Scientist: The target is a bacterial Thoeris ThsB TIR-like domain-containing protein: MSYKDKTYIIFDGDKDKWAYARMKGWKALEHIDFNFEDAHSEYTLTSNANNEYYIKGKLKKRFANACQVVVLIGESTKNLYKYVRWEIEVAQDLGLPIIAVNLDGSKLQNNKTCPPIIRDTYTVHIPFKMKIIKYALDNFPKEFKGKKSNSSNGGRIYPESVYQSLGLN

The starting design is an 83-residue minibinder: SRLSFSELFDRLMLQGAEAPAFARFGQDDELFDRFRAAQKAAEGSTSPELKRRFHDAFQRFIERIRASNSEAGVDELARIVAQ

Predicted complex (target, then binder):
């Protein structure tokens, strides 16, 4: 598992495009071979865009090649506007690791902004900084897959020593 | 008719893929956070004049990044939203 593995980015398309654009900038600017795509770009132009069964079918095929998903958590993400809800639900149904990225910079799980459907799951919560996102992509999927069911019901939070090792304190 | 600040930001970051000065701006977290706060304040404003001035200053901001003068560019944007 590494930051180069196929990753889909889930975000509120009306409010949080800026964050996805910055991630595209990271990929382009420093020869960083992030391998991510916008989770809902393929189907937003179809006449079946309002059909949950149809869209989830497309998502299951698309996510079948993914190693993890990233959810960008802004102020509106908890509202689960389409297609955010369906993308998260499909990722959970497929058993994909979910990395929650707080756009407000929090290193902790923030239940005021975090979508309800991931609050009680084994999900890592990190701030929107390139170095910790890369660290999570390199490390969390292996930790997620090594976990027995029932071994944890809450969010994964990295210790401050991880941030210090990345120069983020 | 006018691009949103998010669309202008997308274009800025994509242009930065071709120039080291944009890469340096994109990786300065403190300066980027100050820029983002100013952009968010401008998008949330109900003042069309403030939005127009911010948009015009944003064009100059691109030139300031190219000239490795990103801090002055962010300072200008921040002053506009503080009025």
């Amino acid at each position: 598992m590494s930051y180069k593995d196929k990753t889909y980015i889930i975000f509120d398309g009306d409010k949080d495009k800026w964050a996805y654009a910055r991630m595209k900038g990271w990929k382009a600017l420093e020869h960083i071979d992030f391998n991510f795509e916008d989770a809902h770009s393929e189907y937003t132009l179809t006449s079946n865009a309002n059909n949950e069964y149809y869209i989830k079918g497309k998502l299951k095929k698309r996510f079948a090649n993914a190693c993890q998903v990233v959810v960008l958590i802004g102020e509106s993400t908890k509202n689960l506007y389409k297609y955010v809800r369906w993308e998260i639900e499909v990722a959970q149904d497929l058993g994909l690791p979910i990395i929650a990225v707080n756009l407000d910079g929090s290193k902790l799980q923030n239940n005021k902004t975090c979508p309800p459907i991931i609050r009680d799951t084994y999900t890592v919560h990190i701030p929107f900084k390139m170095k910790i996102i890369k660290y999570a992509l390199d490390n969390f999927p292996k930790e997620f897959k090594g976990k027995k069911s029932n071994s944890s019901n809450g969010g994964r939070i990295y210790p401050e020593s991880v941030y210090q090792s990345l120069g983020l304190n | 008719s006018r691009l949103s600040f998010s669309e202008l930001f997308d274009r800025l970051m994509l242009q930065g893929a071709e120039a080291p000065a944009f890469a340096r701006f994109g990786q300065d977290d403190e300066l980027f956070d100050r820029f983002r706060a100013a952009q968010k304040a401008a998008e949330g404003s109900t003042s069309p004049e403030l939005k127009r001035r911010f948009h015009d200053a944003f064009q100059r901001f691109i030139e300031r990044i190219r000239a490795s003068n990103s801090e002055a560019g962010v300072d200008e944007l921040a002053r506009i939203v503080a009025q």

How does it sit?

Colleague: It is helical, with no reliable placement on the target. All structures and binding outcomes here are computed, not measured.

Scientist: The first round is Phe9Val, in the binder's first helix, where no contacts can be assigned. Does it weaken or strengthen binding?

Colleague: It weakens predicted binding. The smaller valine leaves the binder unplaced, so contacts offer no explanation. We keep the start.

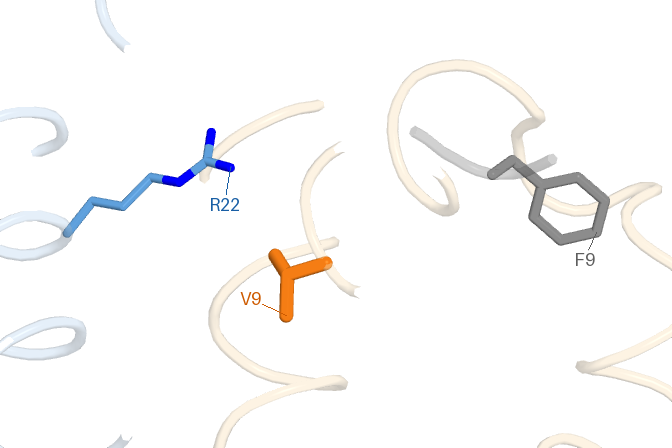
Phe9Val near target Arg22, with the old binder overlaid on the new pose; old side chains are gray, new ones orange and target residues blue. Here and below, any dashes link polar atoms that lie close in one sampled model; the text counts only contacts that most of the models share.

Scientist: Phe9Leu/Phe35Met changes the first and third helices, again without known contacts. Is the effect positive, negative or null?

Colleague: Negative, in the prediction. Two aromatic rings go, the pose stays uncertain, and the start stands.

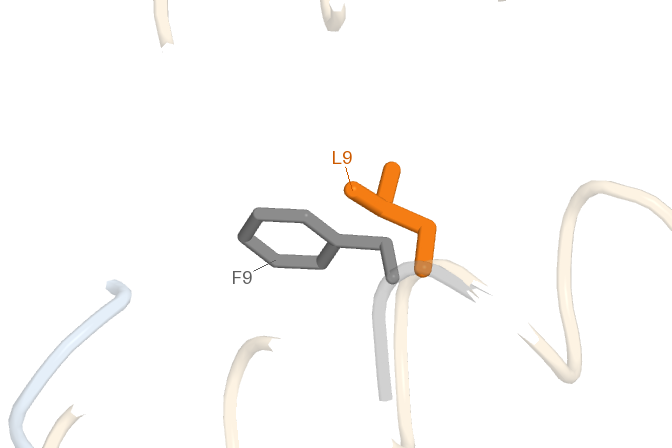
Phe9Leu, with the old binder overlaid on the new pose and no target residue close enough to draw.

Scientist: Would Leu8Gln/Gly26Ile, at unplaced positions in the first and second helices, hurt the binder's grip?

Colleague: No, it is predicted to improve it, giving the best design so far. A pose emerges: Ile26 rests against target Gly25 and Trp26, with backbone hydrogen bonds to target Arg22 and Trp26. Gln8 makes no lasting contact. Isoleucine plausibly fills the space over the target's glycine, though either mutation could contribute.

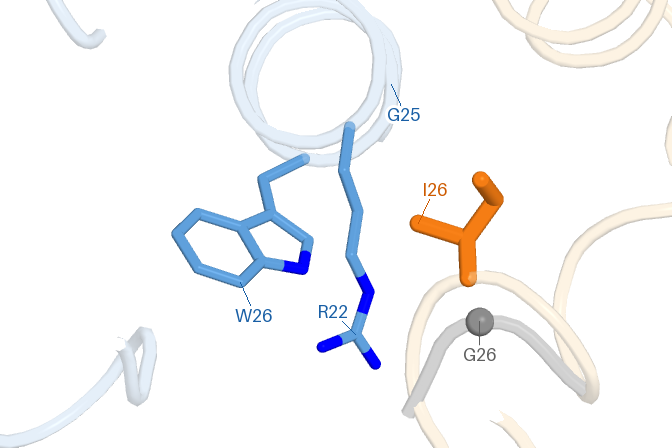
Gly26Ile with target Arg22, Gly25 and Trp26.

Scientist: Ile26Gly/Lys40Arg changes that isoleucine and a third-helix lysine that forms a salt bridge with target Glu75. Tell me if it compromises binding.

Colleague: Yes, predicted binding is badly compromised, and the pose becomes unreliable. Arginine keeps the charge while glycine offers nothing to pack with, so I suspect position 26, without proof. Both are dropped.

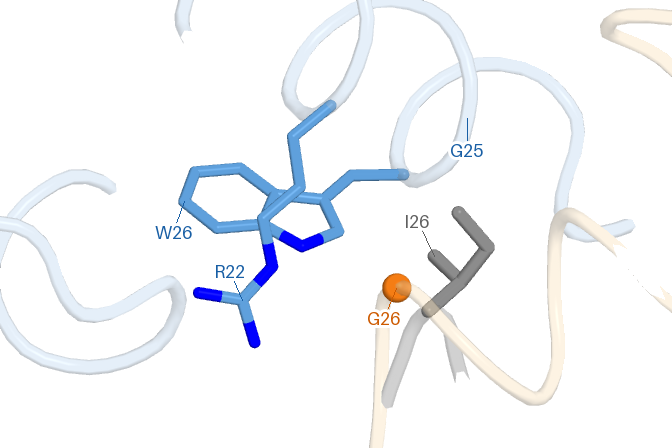
Ile26Gly with target Arg22, Gly25 and Trp26.

Scientist: The binder's loop residue Ala17 grazes target Gly25 and Ala28, and its Phe25 brushes target Arg22. Will the target be bound less tightly after Ala17His/Phe25Ile?

Colleague: Yes, far less tightly in the model, with no dependable pose, so neither stays. Histidine may crowd the target helix, or the phenylalanine may support the binder's own fold.

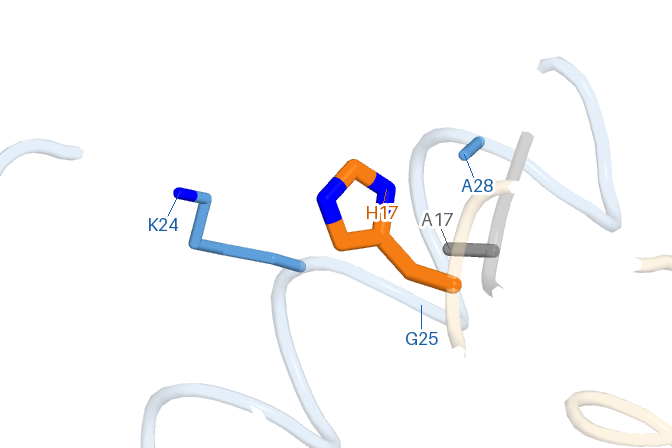
Ala17His with target Lys24, Gly25 and Ala28.

Scientist: Ile26Leu alone changes the side chain lying on target Gly25 and Trp26. Does it help or hurt?

Colleague: It hurts predicted binding and unsettles the pose, so isoleucine stays. Leucine is the same size and similarly hydrophobic but branches farther from the backbone, which suggests that shape matters here.

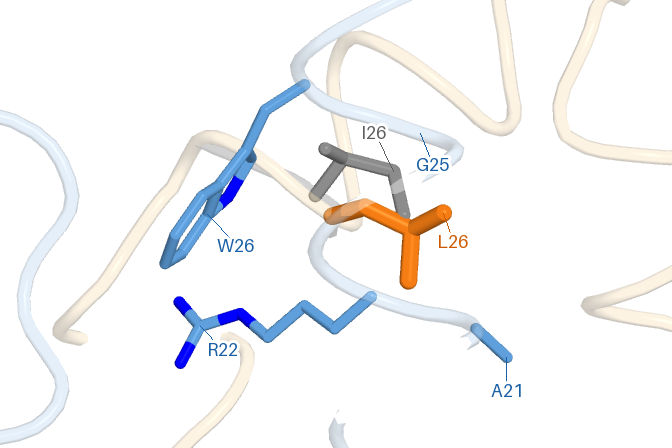
Ile26Leu with target Ala21, Arg22, Gly25 and Trp26.

Scientist: Ile26Asp/Asp33Glu alters the same spot, plus a third-helix aspartate paired with target Lys129. Weaker or stronger?

Colleague: Much weaker, as modelled, and both are discarded. No clear pose remains. A charge probably suits that nonpolar patch poorly, though the longer glutamate might also disturb the salt bridge.

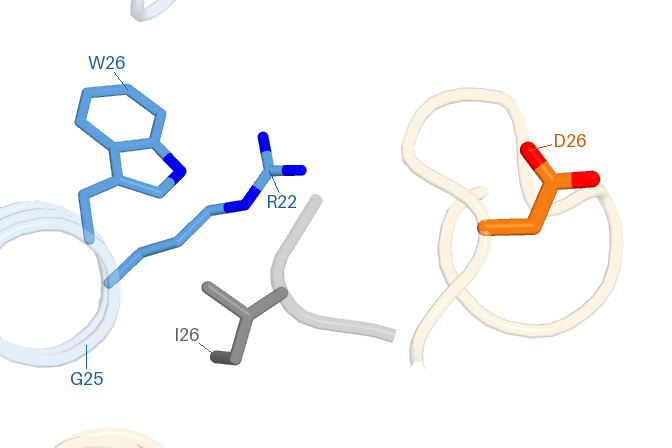
Ile26Asp overlaid on the earlier design's pose, with target Arg22, Gly25 and Trp26.

Scientist: Arg64, in the binder's fourth helix, has no regular contact with the target. What effect does Arg64Leu have?

Colleague: A positive predicted effect, so it joins the best design so far. Leu64 stays off the interface, but Ile26 now also reaches target Leu29, and binder Asp29 replaces Asp33 as the partner of target Lys129. The benefit looks indirect, perhaps through the packing of the binder's helices.

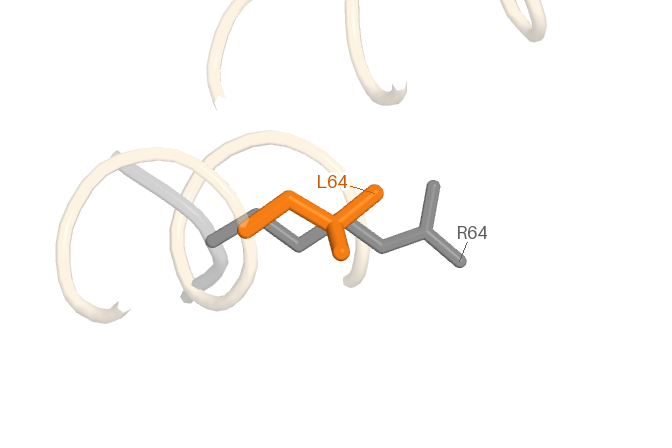
Arg64Leu, with the old binder overlaid on the new pose and no target residue close enough to draw.

Scientist: Would Glu7Gln, at a first-helix position with no persistent target contact, hurt the grip?

Colleague: No, the predicted grip improves, and we carry it forward. Glutamine removes a negative charge but forms no lasting contact, so the interface doesn't explain the gain.

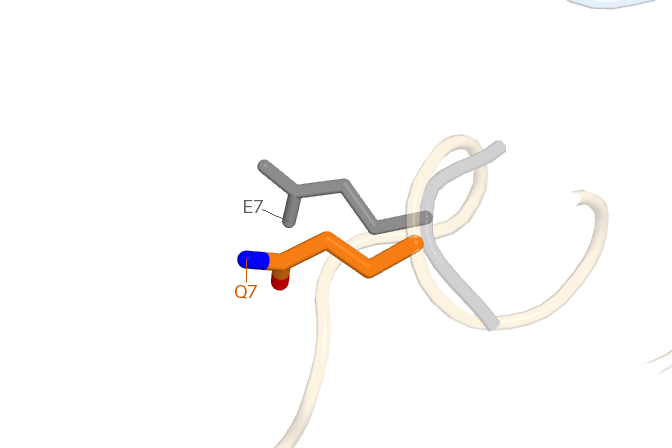
Glu7Gln, with no target residue close enough to draw.

Scientist: Binder Asp10 lies against target Ala21 and forms a salt bridge with target Lys24, while Ser70, in the fifth helix, is off the interface. Does Asp10Ala/Ser70Ala compromise binding?

Colleague: Yes, severely in the prediction, so both are dropped. Ala10 only skims target Ala21, and Ala70 stays out of contact. Binder Ala23 and Gln27 pick up target Leu29 and Glu30, respectively. The lost salt bridge is a likely cost, though this pair doesn't isolate it.

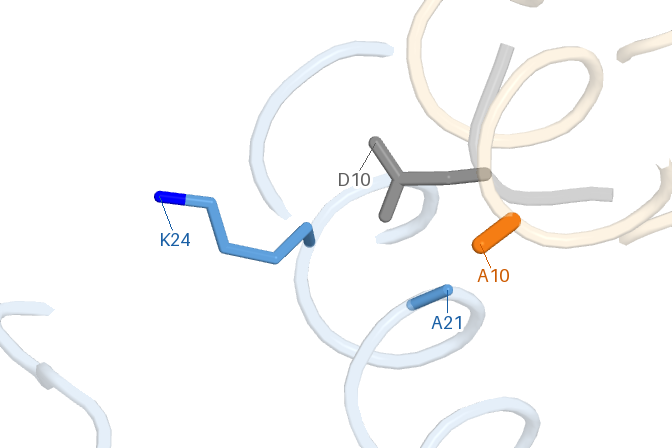
Asp10Ala with target Ala21 and Lys24.

Scientist: In the binder's loops, Ala19 has no stable contact and Asp28 just reaches target Arg22. Is binding looser after Ala19Asn/Asp28Asn?

Colleague: Far looser, as computed, and the placement becomes uncertain. Losing a negative charge near the arginine may matter, as may altered loop shapes. Neither is kept.

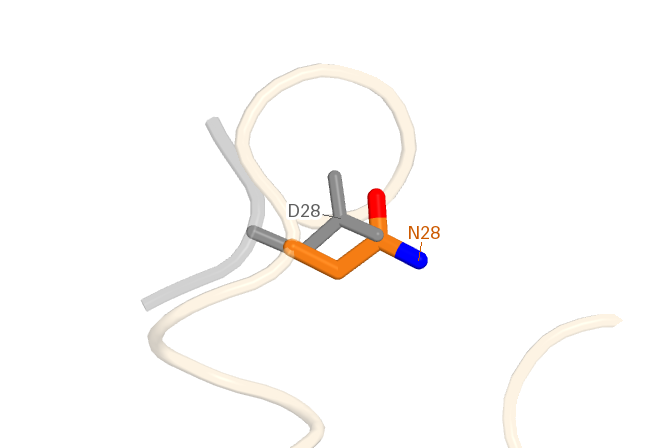
Asp28Asn overlaid on the earlier design's pose, with no target residue close enough to draw.

Scientist: Gln39, in the third helix, makes no sustained contact. Does Gln39Val help or hurt?

Colleague: It hurts predicted binding greatly, so glutamine stays. Val39 makes no sustained contact either, but the binder shifts. Its Asp10, Leu14 and Ala23 gain packing, while Lys40 loses target Glu75, Asp29 stops packing against target Lys129, and Ile26 loses its backbone bond to target Trp26. Valine favors helices less than glutamine does and may distort this one.

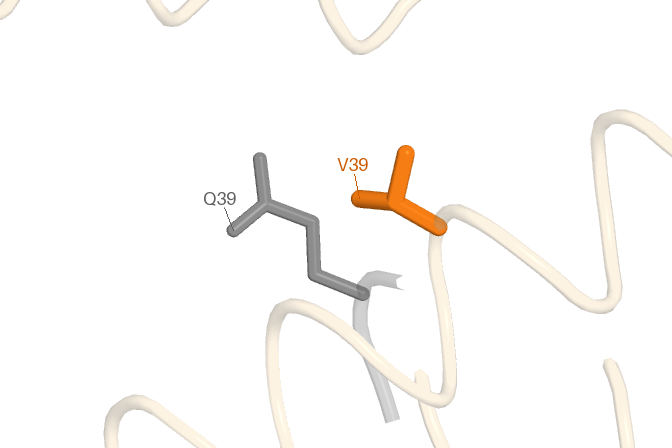
Gln39Val, with no target residue close enough to draw.

Scientist: Asp10Ser alone changes the residue touching target Ala21 and Lys24. Does it weaken or strengthen binding?

Colleague: It weakens the modelled binding, so aspartate stays. Ser10 leans on target Lys17 and hydrogen-bonds to the backbone of target Trp18, and binder Ser6, Leu14 and Ala23 add contacts. These apparently cannot replace a negative charge beside this lysine-bearing helix.

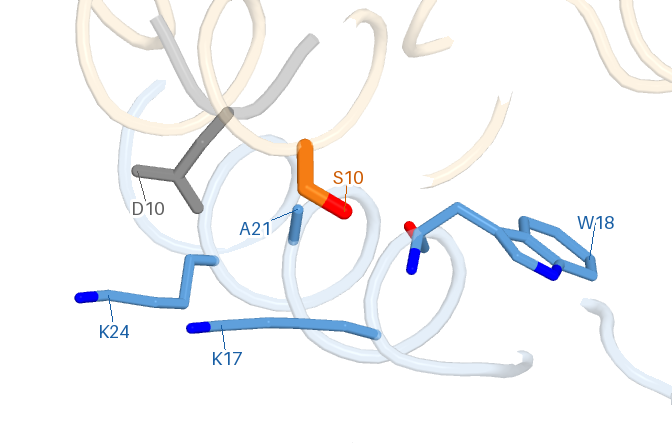
Asp10Ser with target Lys17, Trp18, Ala21 and Lys24.

Scientist: Phe35Gln/Gly44Ala changes two third-helix residues, neither in regular contact with the target. Positive, negative or null?

Colleague: Strongly positive in the prediction, making this the best design so far. Both positions remain off the interface, but the pose moves. Binder Asp10 hydrogen-bonds to the backbone of target Trp18, Met13 trades target Ala21 for Trp18, and Leu14 meets target Lys17. Alanine may stiffen the helix and glutamine may change its packing; their shares can't be separated.

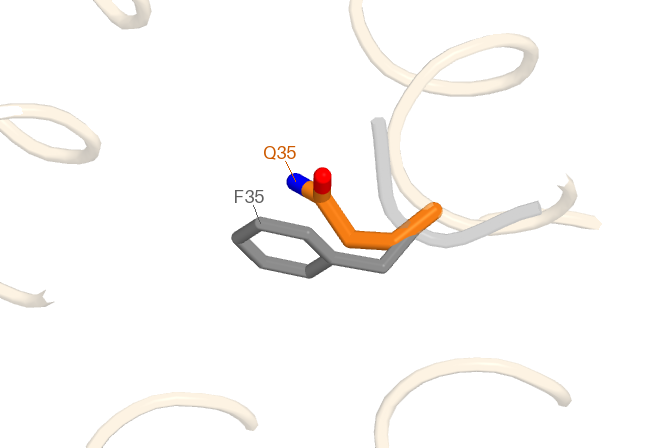
Phe35Gln, with no target residue close enough to draw.

Scientist: Binder Phe9 now rests on target Trp18, whose backbone Asp10 bonds to. Would Phe9Tyr/Asp10Thr hurt the grip?

Colleague: Yes, predicted binding weakens sharply, and both are dropped. Tyr9 only grazes target Trp18 and Arg22, and Thr10 only grazes target Lys17 and Ala21. Binder Met13, Leu14 and Ala17 lose packing too. The added hydroxyl, the lost charge or both may dislodge the first helix.

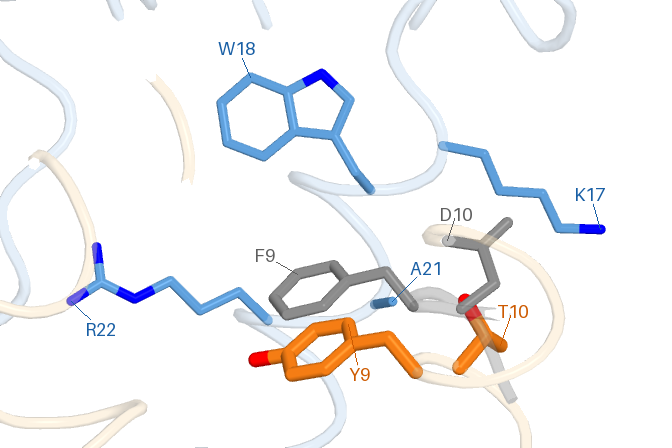
Phe9Tyr/Asp10Thr with target Lys17, Trp18, Ala21 and Arg22, the old binder overlaid on the new pose.

Scientist: Which design is best overall?

Colleague: The one carrying Glu7Gln/Leu8Gln/Gly26Ile/Phe35Gln/Gly44Ala/Arg64Leu, with a confidently modelled interface and far better predicted binding than the start: SRLSFSQQFDRLMLQGAEAPAFARFIQDDELFDRQRAAQKAAEASTSPELKRRFHDAFQRFIELIRASNSEAGVDELARIVAQ

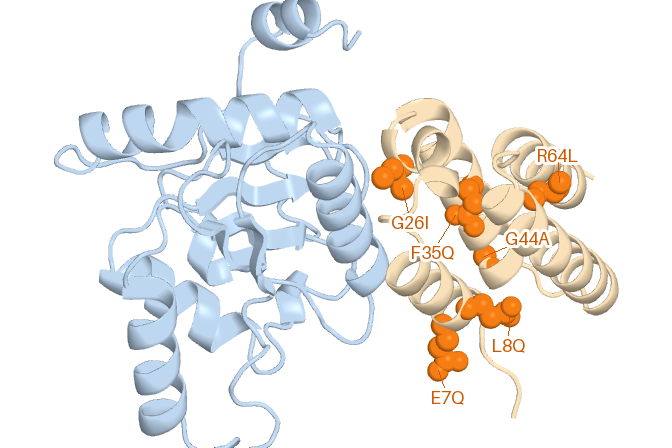
The whole final complex, with the target pale blue, the binder pale orange and side chains that differ from the start as orange spheres.

Scientist: What does this target want from a binder?

Colleague: The predictions favor covering the target helix from Lys17 to Leu29. Binder Phe9, Met13, Phe32 and Arg36 pack their large side chains around target Trp18. Isoleucine at binder position 26 fits against target Arg22, Gly25, Trp26 and Leu29, while small Ala17 and Ala23 sit against target Ala21 and Leu29.

Polar contacts complete the modelled interface: binder Asp10 with the target's Trp18 backbone, Gln27 with target His31, Asp29 with target Arg22, Asp33 with target Lys129, and Lys40 with target Glu75.

The predictions argue against replacing binder Ile26, even with leucine, neutralizing Asp10, or putting valine at 39. Away from the interface they favor Gln7, Leu64 and the Gln35/Ala44 pair, a sign that residues can matter without touching the target.